The target is superoxide dismutase [Cu-Zn] from Decapoda, and the sequence shown may be one domain of it.

Target sequence: MYAKCDLQPNVDVPESTVGGSIVISQLRGGKGPVYFDLKLSGFDVASTGRIHGFHVHERAVTDGSCGSTGGHFNPHGQTHGAQDASVRHVGDLGNIEVDENGNLDGHIVTDRLVAFSGPNNIISKAIVVHAGEDDLGLGGDSGSPATGNAGGRLACCNIHIKVVPYFRFKG
Starting binder, an 81-residue minibinder: GLSEEEAEEFADDLILLRYLGNGRRYEEVLAKFRAKAEDESLDEEVREVARELAEEIEKNGKDYARAAEAAAEVLEAVIEQ

Structure prediction before any mutation:
Amino acid sequence: MYAKCDLQPNVDVPESTVGGSIVISQLRGGKGPVYFDLKLSGFDVASTGRIHGFHVHERAVTDGSCGSTGGHFNPHGQTHGAQDASVRHVGDLGNIEVDENGNLDGHIVTDRLVAFSGPNNIISKAIVVHAGEDDLGLGGDSGSPATGNAGGRLACCNIHIKVVPYFRFKG
Amino acid sequence: GLSEEEAEEFADDLILLRYLGNGRRYEEVLAKFRAKAEDESLDEEVREVARELAEEIEKNGKDYARAAEAAAEVLEAVIEQ
Repeated sequence: MYAKCDLQPNVDVPESTVGGSIVISQLRGGKGPVYFDLKLSGFDVASTGRIHGFHVHERAVTDGSCGSTGGHFNPHGQTHGAQDASVRHVGDLGNIEVDENGNLDGHIVTDRLVAFSGPNNIISKAIVVHAGEDDLGLGGDSGSPATGNAGGRLACCNIHIKVVPYFRFKG
Repeated sequence: GLSEEEAEEFADDLILLRYLGNGRRYEEVLAKFRAKAEDESLDEEVREVARELAEEIEKNGKDYARAAEAAAEVLEAVIEQ
């Protein structure tokens, strides 16, 4: 099963040029992990650094505004954590690191908690790429267990199914 | 068009090649698609898709991840038609 997220700059951040494509896949029947294949560009490394929070948010993007996505996807009412933490939001996929030119190509995020069905279903949710580094819930202030202090939202996209015919109405 | 089951079977083989690929898996996936392409018990559309995917994999075969990615793009294009 394949899904896609066509990452677009946040309209609320006029200087953001962050974008790209994210191909998302899992074997039939929810077997094995979900793979996120990242082909991203347009990061201004001088302004926002190389390390960026990477999260699934609870709502779809409306009007190109990444604020419309709400908080991190958290169907089980947990606090923010690292991807490998026992306590985390389902949407907590840690950090990505772009190269010195503001690009990330061929990087794979692999996660065993997200899914394409059930309570952890990420279809019709949004991916958000943040301006800052996710502190992984280890920052020691009140913001850390809520958001990881990853800061603003540079880009986002809606996760949608691409390759399974019966999810597309014929006609 | 392909059934959901037919499309997902192709997709699973490409996912396995992309993320768990090696020389043995490459040969097995390629042989499976070639066998489907020649299997007259299958619908002509299934045979044609299998042939197209085999050709795409073979074109990129030294890079298993790239081969699987390219073939997945072909599969998506066929399904969207």

Every structure and every effect on binding described here is computed, scored at the interface of a predicted complex; none of it is measured in a laboratory.

Does the L2V mutant of the starting binder enhance binding to the target?

Prediction: No, L2V leaves binding about the same. Binder residue 2 sits in the loop ahead of the first helix, where Leu2 only grazes the target's Pro165. Val2 is a smaller hydrophobic residue and makes no steady contact with the target. Nearby, the binder's Ala7 picks up packing against the target's Phe167. Since so little rests on Leu2 to begin with, trimming it probably costs little. The mutation is not kept, and the starting design remains the baseline.

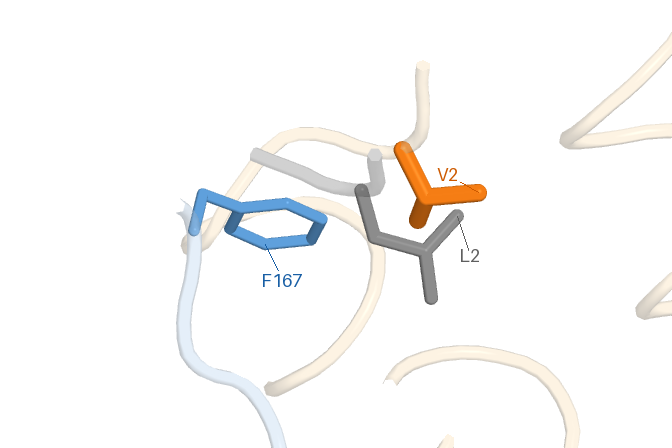
Close-up of L2V, with the old side chain in gray, the new one in orange and the target's Phe167 in blue. Here and below, any dashes link polar atoms that lie close in one sampled model; the text goes by what most predictions agree on, which may be fewer bonds.

What is I79F likely to do to binding?

Prediction: Likely nothing much; the mutant comes out level with the baseline. Residue 79 is near the end of the binder's fourth helix, where Ile79 packs against the target's Val163 and Pro165. Phe79 still packs on Val163 but trades Pro165 for Val164. The modelled pose also shifts, and the binder's Glu8 loses its hydrogen bond to the backbone of the target's Met1, along with its packing there. One greasy contact replacing another, with a loss elsewhere, may explain why the larger ring brings no net gain. The baseline keeps Ile79.

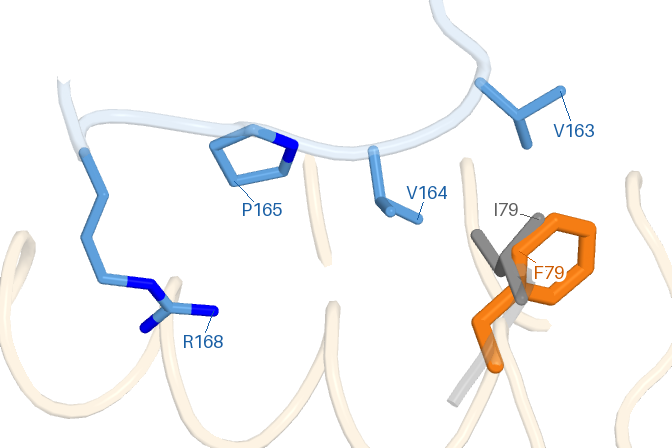
Close-up of I79F, with the target's Val163, Val164, Pro165 and Arg168.

Can you tell me whether D12V improves or worsens binding to the target?

Prediction: It worsens it, by a large margin. Asp12 lies in the binder's first helix and has several jobs at once: it forms a salt bridge with the target's Arg28, hydrogen-bonds to that residue's backbone, and packs against Leu27 and Arg28. Valine is uncharged and its side chain cannot hydrogen-bond, so neither polar interaction can survive. The model doesn't settle on a trustworthy pose for this mutant, so its new contacts can't be read. Asp12 stays in the baseline.

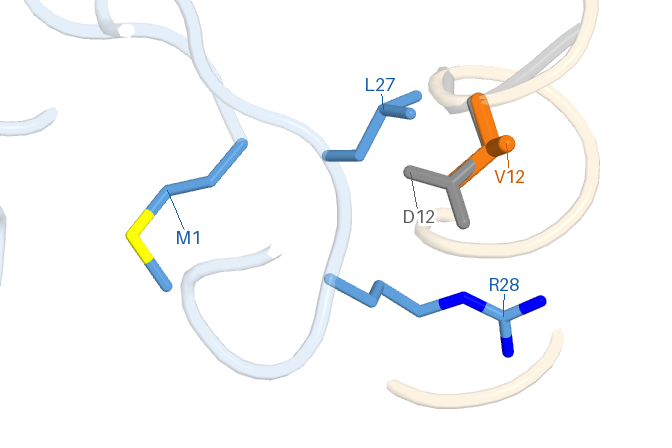
D12V laid onto the earlier design's pose, with the target's Met1, Leu27 and Arg28.

What happens to binding if we go with E76I?

Prediction: It improves, plainly. Glu76, in the binder's fourth helix, forms salt bridges with the target's Lys4 and Lys162 and packs on Lys162. Ile76 gives up both salt bridges, keeps the packing on Lys162 and adds packing against the target's Tyr2. The binder's Glu80 now packs on Lys162 too, while its Glu69 ends up near the target's Asp37, a pairing of like charges. A plausible reading is that hydrophobic contact with Tyr2 is worth more here than the two lost charge pairs. E76I is carried forward, and the mutant becomes the new baseline.

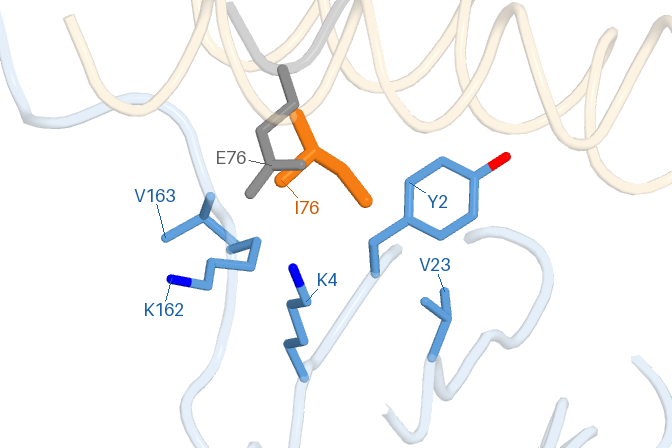
Close-up of E76I, with the target's Tyr2, Lys4, Val23, Lys162 and Val163.

Does combining Y19F with L75I make this binder stickier to the target?

Prediction: No, far less sticky. Tyr19, in the first helix, packs on the target's Tyr35 and Ile108 and hydrogen-bonds to Asp37. Phe19 keeps the packing but has no hydroxyl, so the hydrogen bond goes. In the fourth helix, Leu75 grazes the target's Tyr2, while Ile75 grazes Tyr166 instead. The lost hydrogen bond is the more conspicuous change, but this double mutant alone can't say which mutation does the damage. Neither is kept.

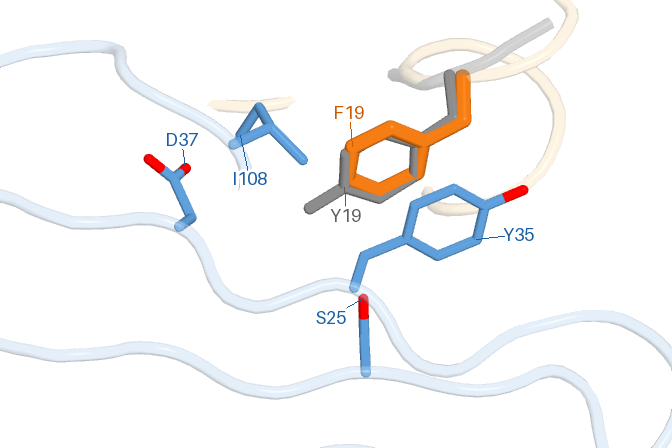
Close-up of Y19F from the double mutant, with the target's Ser25, Tyr35, Asp37 and Ile108.

Does D12S weaken binding?

Prediction: Yes, and severely. This is the Asp12 position again, with its salt bridge to the target's Arg28 and its hydrogen bond to that residue's backbone. Unlike valine, serine is polar and could in principle hydrogen-bond, yet the mutant does as badly as D12V did, again without a pose the model trusts. What serine and valine share is the absence of a negative charge, so the charge facing Arg28 is probably what matters. The baseline keeps Asp12.

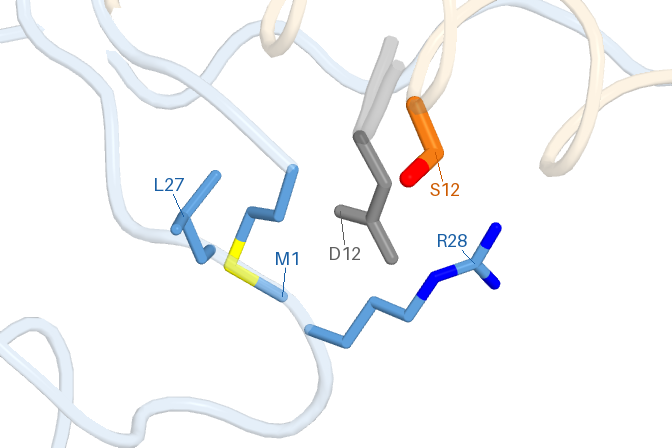
D12S laid onto the earlier design's pose, with the target's Met1, Leu27 and Arg28.

Does the Y19F mutant, this time on its own, enhance binding of the binder to the target?

Prediction: No, it sharply reduces binding. Phe19 still packs on the target's Tyr35 and Ile108, and the binder's Ile15 even gains packing on Gln26. What disappears is the hydrogen bond to Asp37. With the aromatic ring and its packing retained, the missing hydroxyl is the likeliest cause. The result also shows that Y19F is enough to spoil the earlier double mutant, though the effect of L75I remains unknown. Tyr19 stays.

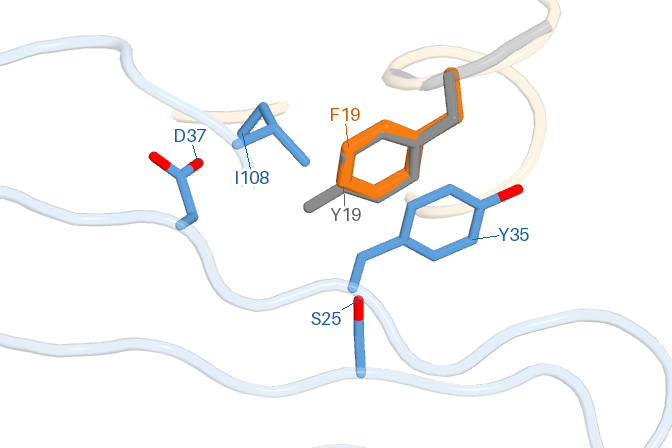
Close-up of Y19F as a single mutation, with the target's Ser25, Tyr35, Asp37 and Ile108.

What is A72I likely to do to binding?

Prediction: Likely diminish it. Ala72 sits in the fourth helix and packs on the target's Tyr2. Ile72 packs on the same tyrosine, and the backbone of the binder's Ala11 gains a hydrogen bond to Tyr2. On paper nothing is lost, so the contacts don't explain the drop. Isoleucine is considerably bulkier than alanine, and crowding is one possibility, but no more than that. The baseline keeps Ala72.

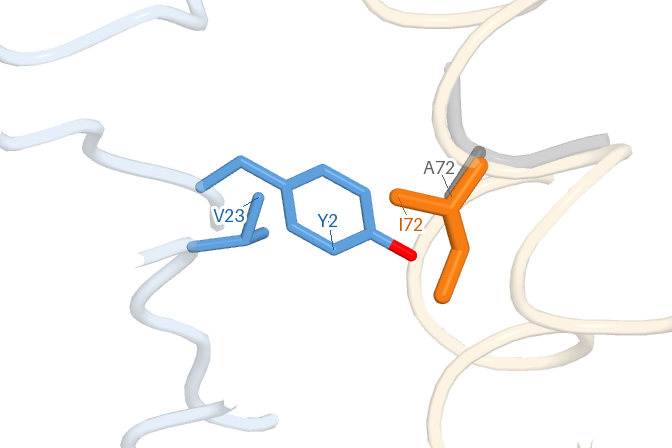
Close-up of A72I, with the target's Tyr2 and Val23.

Can you tell me whether E8D together with I15V improves or worsens binding to the target?

Prediction: The pair worsens it greatly. Both residues are in the first helix. Glu8 hydrogen-bonds to the backbone of the target's Met1 and packs on Met1 and Arg28, while Ile15 packs on Tyr2, Ser25, Leu27 and Tyr35. Each mutation shortens or trims a side chain while keeping its general character, acidic in one case and hydrophobic in the other. Lost reach may therefore be the problem, but the model gives no reliable pose, and the two effects can't be separated. Glu8 and Ile15 both stay.

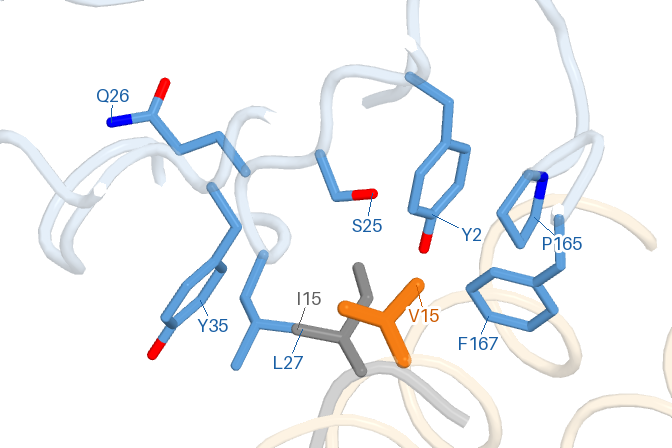
Close-up of I15V from the double mutant, with the target's Tyr2, Ser25, Gln26, Leu27, Tyr35, Pro165 and Phe167.

What happens to binding if we go with E69D?

Prediction: Binding gets weaker. Glu69, in the fourth helix, forms a salt bridge with the target's Lys39 while sitting uncomfortably near the negative Asp37. Asp69 has the same charge on a shorter side chain. It loses the salt bridge but remains close to Asp37, so it seems to keep the drawback without the benefit. New packing of the binder's Glu4 on the target's Pro165 doesn't make up for it. The baseline keeps Glu69.

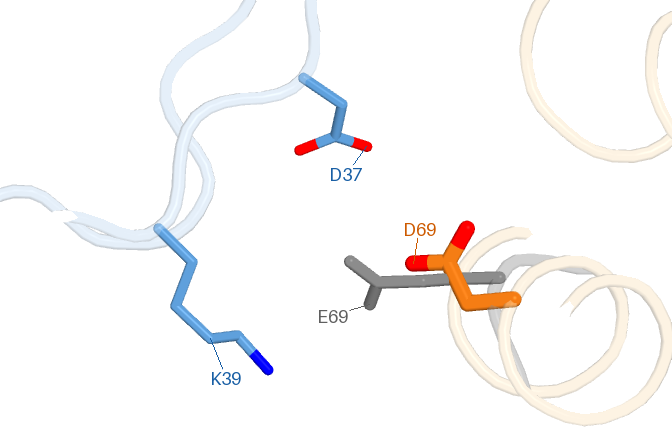
Close-up of E69D, with the target's Asp37 and Lys39.

Does A7H make this binder stickier to the target?

Prediction: No, about equally sticky. Ala7, in the first helix, packs on the target's Val164, whereas His7 packs on the neighboring Val163. Meanwhile the binder's Ile79 loses its packing on Val163, and Glu80 loses its packing on Lys162. The larger side chain seems to swap contacts rather than add to them. Ala7 stays in the baseline.

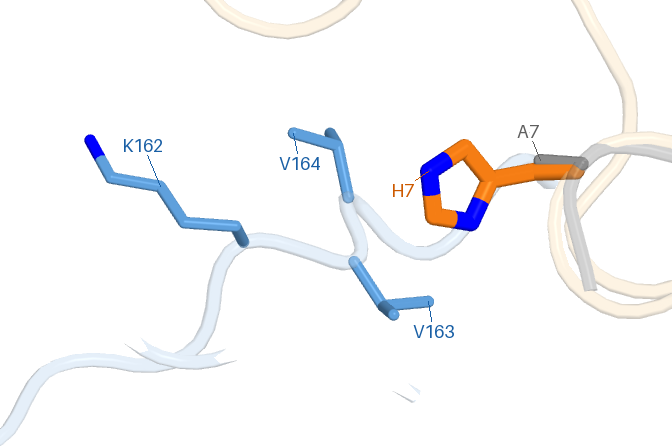
Close-up of A7H, with the target's Lys162, Val163 and Val164.

Does pairing S3L with E80F weaken binding?

Prediction: No, it strengthens it by a large margin. Ser3, in the loop before the first helix, only brushes the target's Val164; Leu3 packs on Pro165, Tyr166, Phe167 and Arg168. At the far end of the binder, in the fourth helix, Glu80 packs on Lys162 and forms a salt bridge with it. Phe80 gives up that charge pair and packs across Ala3, Lys4, His160, Ile161 and Lys162. The binder's Glu4 also gains packing on Val164 and a backbone-to-backbone hydrogen bond with Pro165, and Glu6 gains a salt bridge with Arg168. Ile79 loses its packing on Val163. Much more hydrophobic contact is the likely reason, but the share owed to each mutation is unknown. Both are carried forward, joining E76I in the new baseline.

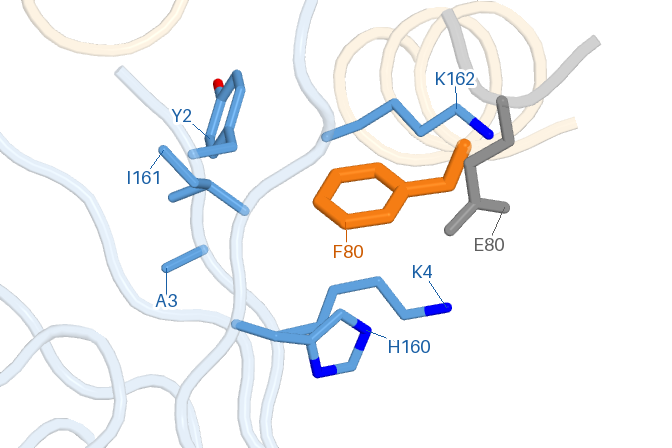
Close-up of E80F from the double mutant, with the target's Tyr2, Ala3, Lys4, His160, Ile161 and Lys162.

Does the mutant carrying E6P and E8K enhance binding of the binder to the target?

Prediction: No, it reduces binding drastically. Both positions are in the first helix. Glu6 forms a salt bridge with the target's Arg168, and Glu8 hydrogen-bonds to the backbone of Met1 while packing on Met1 and Arg28. Proline has no charge to offer Arg168, and lysine puts a positive charge near the positive Arg28. Either could hurt, but the model finds no dependable pose, and the pair can't be untangled. Both glutamates stay.

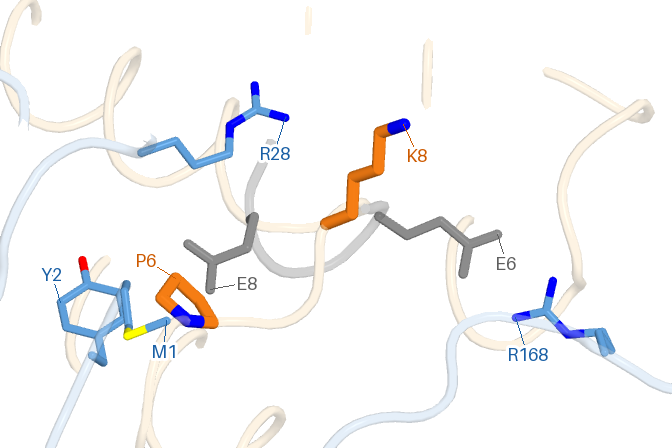
E6P and E8K laid onto the earlier design's pose, with the target's Met1, Tyr2, Arg28 and Arg168.

What is the combination of L2V and F80I likely to do to binding?

Prediction: Likely diminish it, and heavily. Leu2 lightly touches the target's Val164, Pro165 and Arg168, and Val2 has no steady contact. Phe80's broad packing shrinks to Lys162 alone, though the backbone of Ile80 gains a hydrogen bond to Arg168. The pose shifts as well: the binder's Leu3 loses its packing on Arg168, and Glu4 exchanges its Val164 packing and its backbone hydrogen bond with Pro165 for packing on Pro165. Isoleucine is hydrophobic but lacks the aromatic ring, which may be why it covers less. L2V was neutral in the starting design, which points toward F80I without proving it. Leu2 and Phe80 remain.

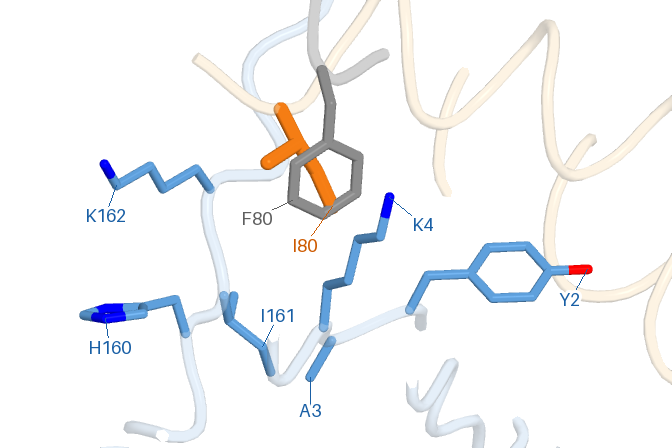
Close-up of F80I from the double mutant, with the target's Tyr2, Ala3, Lys4, His160, Ile161 and Lys162.

Can you tell me whether E6D improves or worsens binding to the target?

Prediction: It worsens it. Glu6 forms a salt bridge with the target's Arg168; Asp6, with the same charge on a shorter side chain, makes no steady contact. Probably it no longer reaches. Around it, the binder's Leu3 loses packing on Pro165 and Arg168, and Glu4 loses packing on Val164. A new hydrogen bond from the backbone of Phe80 to Lys162 isn't enough to compensate. The baseline keeps Glu6.

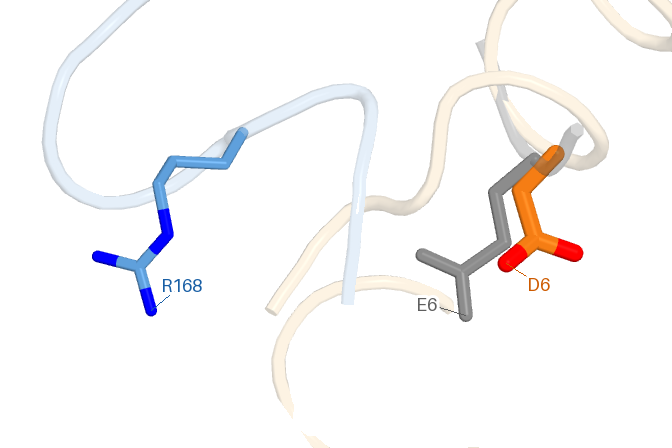
Close-up of E6D, with the target's Arg168.

What happens to binding if we go with E9D and F80H together?

Prediction: Binding gets much weaker. In the first helix, Glu9 merely grazes the target's Arg28, and Asp9 gains a salt bridge with it. In the fourth helix, His80 keeps only the Lys162 part of Phe80's packing. The binder's Ile76 gains packing on Lys162, but Leu3 loses Pro165 and Phe167, and Glu4 loses Val164. Histidine is aromatic but more polar than phenylalanine, which may suit this patch less well. Even so, the drop belongs to the pair. Neither mutation is kept.

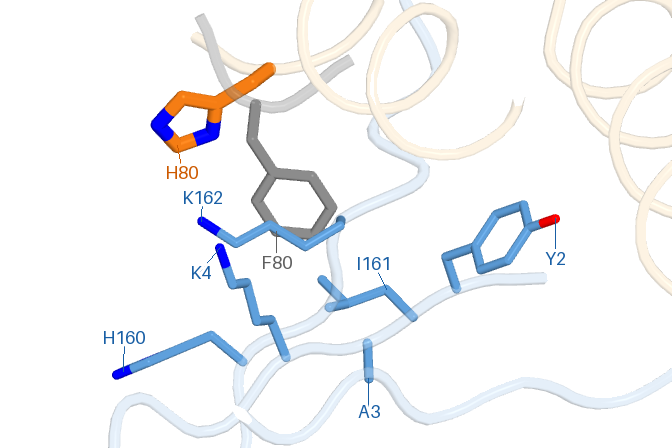
Close-up of F80H from the double mutant, with the target's Tyr2, Ala3, Lys4, His160, Ile161 and Lys162.

Does putting Y19F and F80K together make this binder stickier to the target?

Prediction: No, far less sticky. Phe19 again keeps its packing on the target's Tyr35 and Ile108 and loses the hydrogen bond to Asp37. Lys80 barely meets Lys162, a residue of the same positive charge, and the rest of Phe80's packing is gone. The binder's Leu3 loses packing on Pro165 and Phe167, and Glu4 loses its backbone hydrogen bond with Pro165. Y19F was already very costly alone in the previous baseline, so how much F80K adds is unclear. Tyr19 and Phe80 stay.

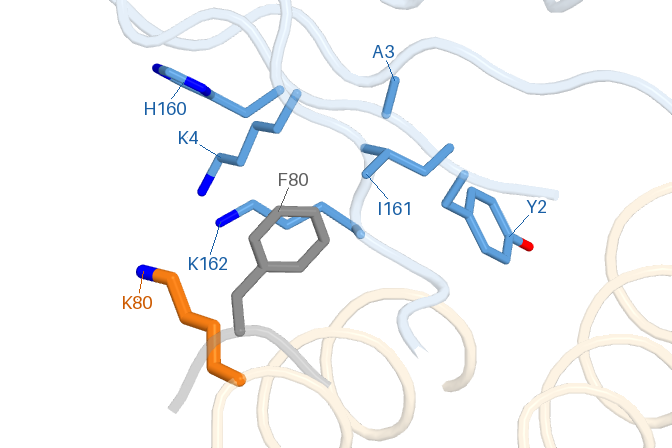
Close-up of F80K from the double mutant, with the target's Tyr2, Ala3, Lys4, His160, Ile161 and Lys162.

Does R18I weaken binding?

Prediction: Yes, profoundly. Arg18, in the first helix, forms a salt bridge with the target's Asp37. Isoleucine has no charge, so that interaction can't form, which is the likely reason for the loss. The model offers no convincing pose, so nothing more can be read from the contacts. Arg18 stays, and the baseline is unchanged.

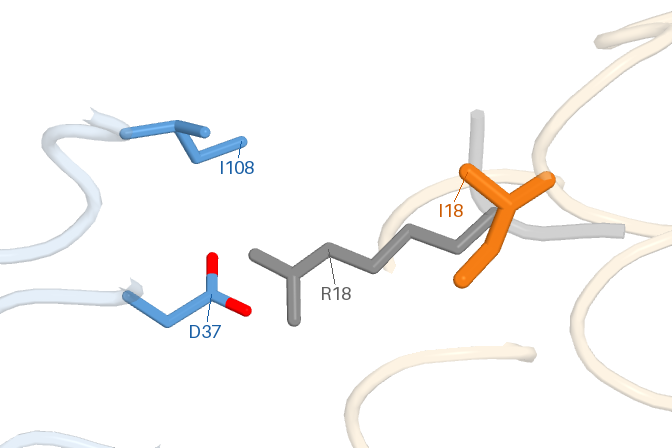
R18I laid onto the earlier design's pose, with the target's Asp37 and Ile108.

The best design overall is therefore the starting binder with S3L, E76I and E80F, and its predicted binding is far better than the starting binder's.

Final binder: GLLEEEAEEFADDLILLRYLGNGRRYEEVLAKFRAKAEDESLDEEVREVARELAEEIEKNGKDYARAAEAAAEVLIAVIFQ

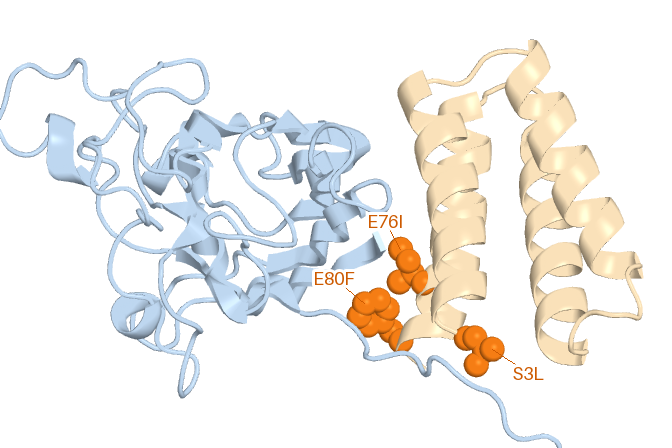
The whole final complex, with the target in pale blue, the binder in pale orange and the side chains that differ from the start shown as orange spheres.

What does this target want from a binder? The predictions favor a first helix that meets its charges precisely. Position 12 needs a negative charge for the target's Arg28, since neither valine nor serine will do. Position 18 appears to need a positive charge for Asp37, and position 19 needs tyrosine, whose ring packs on Tyr35 and Ile108 while its hydroxyl allows a hydrogen bond to Asp37. At positions 6 and 69, length matters as well as charge: glutamate reaches Arg168 and Lys39, and aspartate does not.

The predictions also favor hydrophobic side chains in places where the target looks charged. Isoleucine at position 76 beats glutamate beside Tyr2 and Lys162, despite giving up two salt bridges. Leucine at position 3 and phenylalanine at position 80 come with a large gain as a pair. Replacing Phe80 with isoleucine, histidine or lysine always coincides with a large loss, but always alongside a second mutation, so the case for phenylalanine is strong rather than settled.

Some positions ask for restraint. Alanine at 72 is favored over isoleucine, even though the contacts don't show why. Glu8 and Ile15 are best left alone, although they were changed only in combination with other mutations. Positions 2, 7 and 79 tolerated the single changes tried, so they look like less promising places to seek a gain. Above all, the predictions advise against giving up the charge at 12 or 18 or the hydroxyl at 19, and against assuming that a shorter acid can stand in for glutamate at 6 or 69.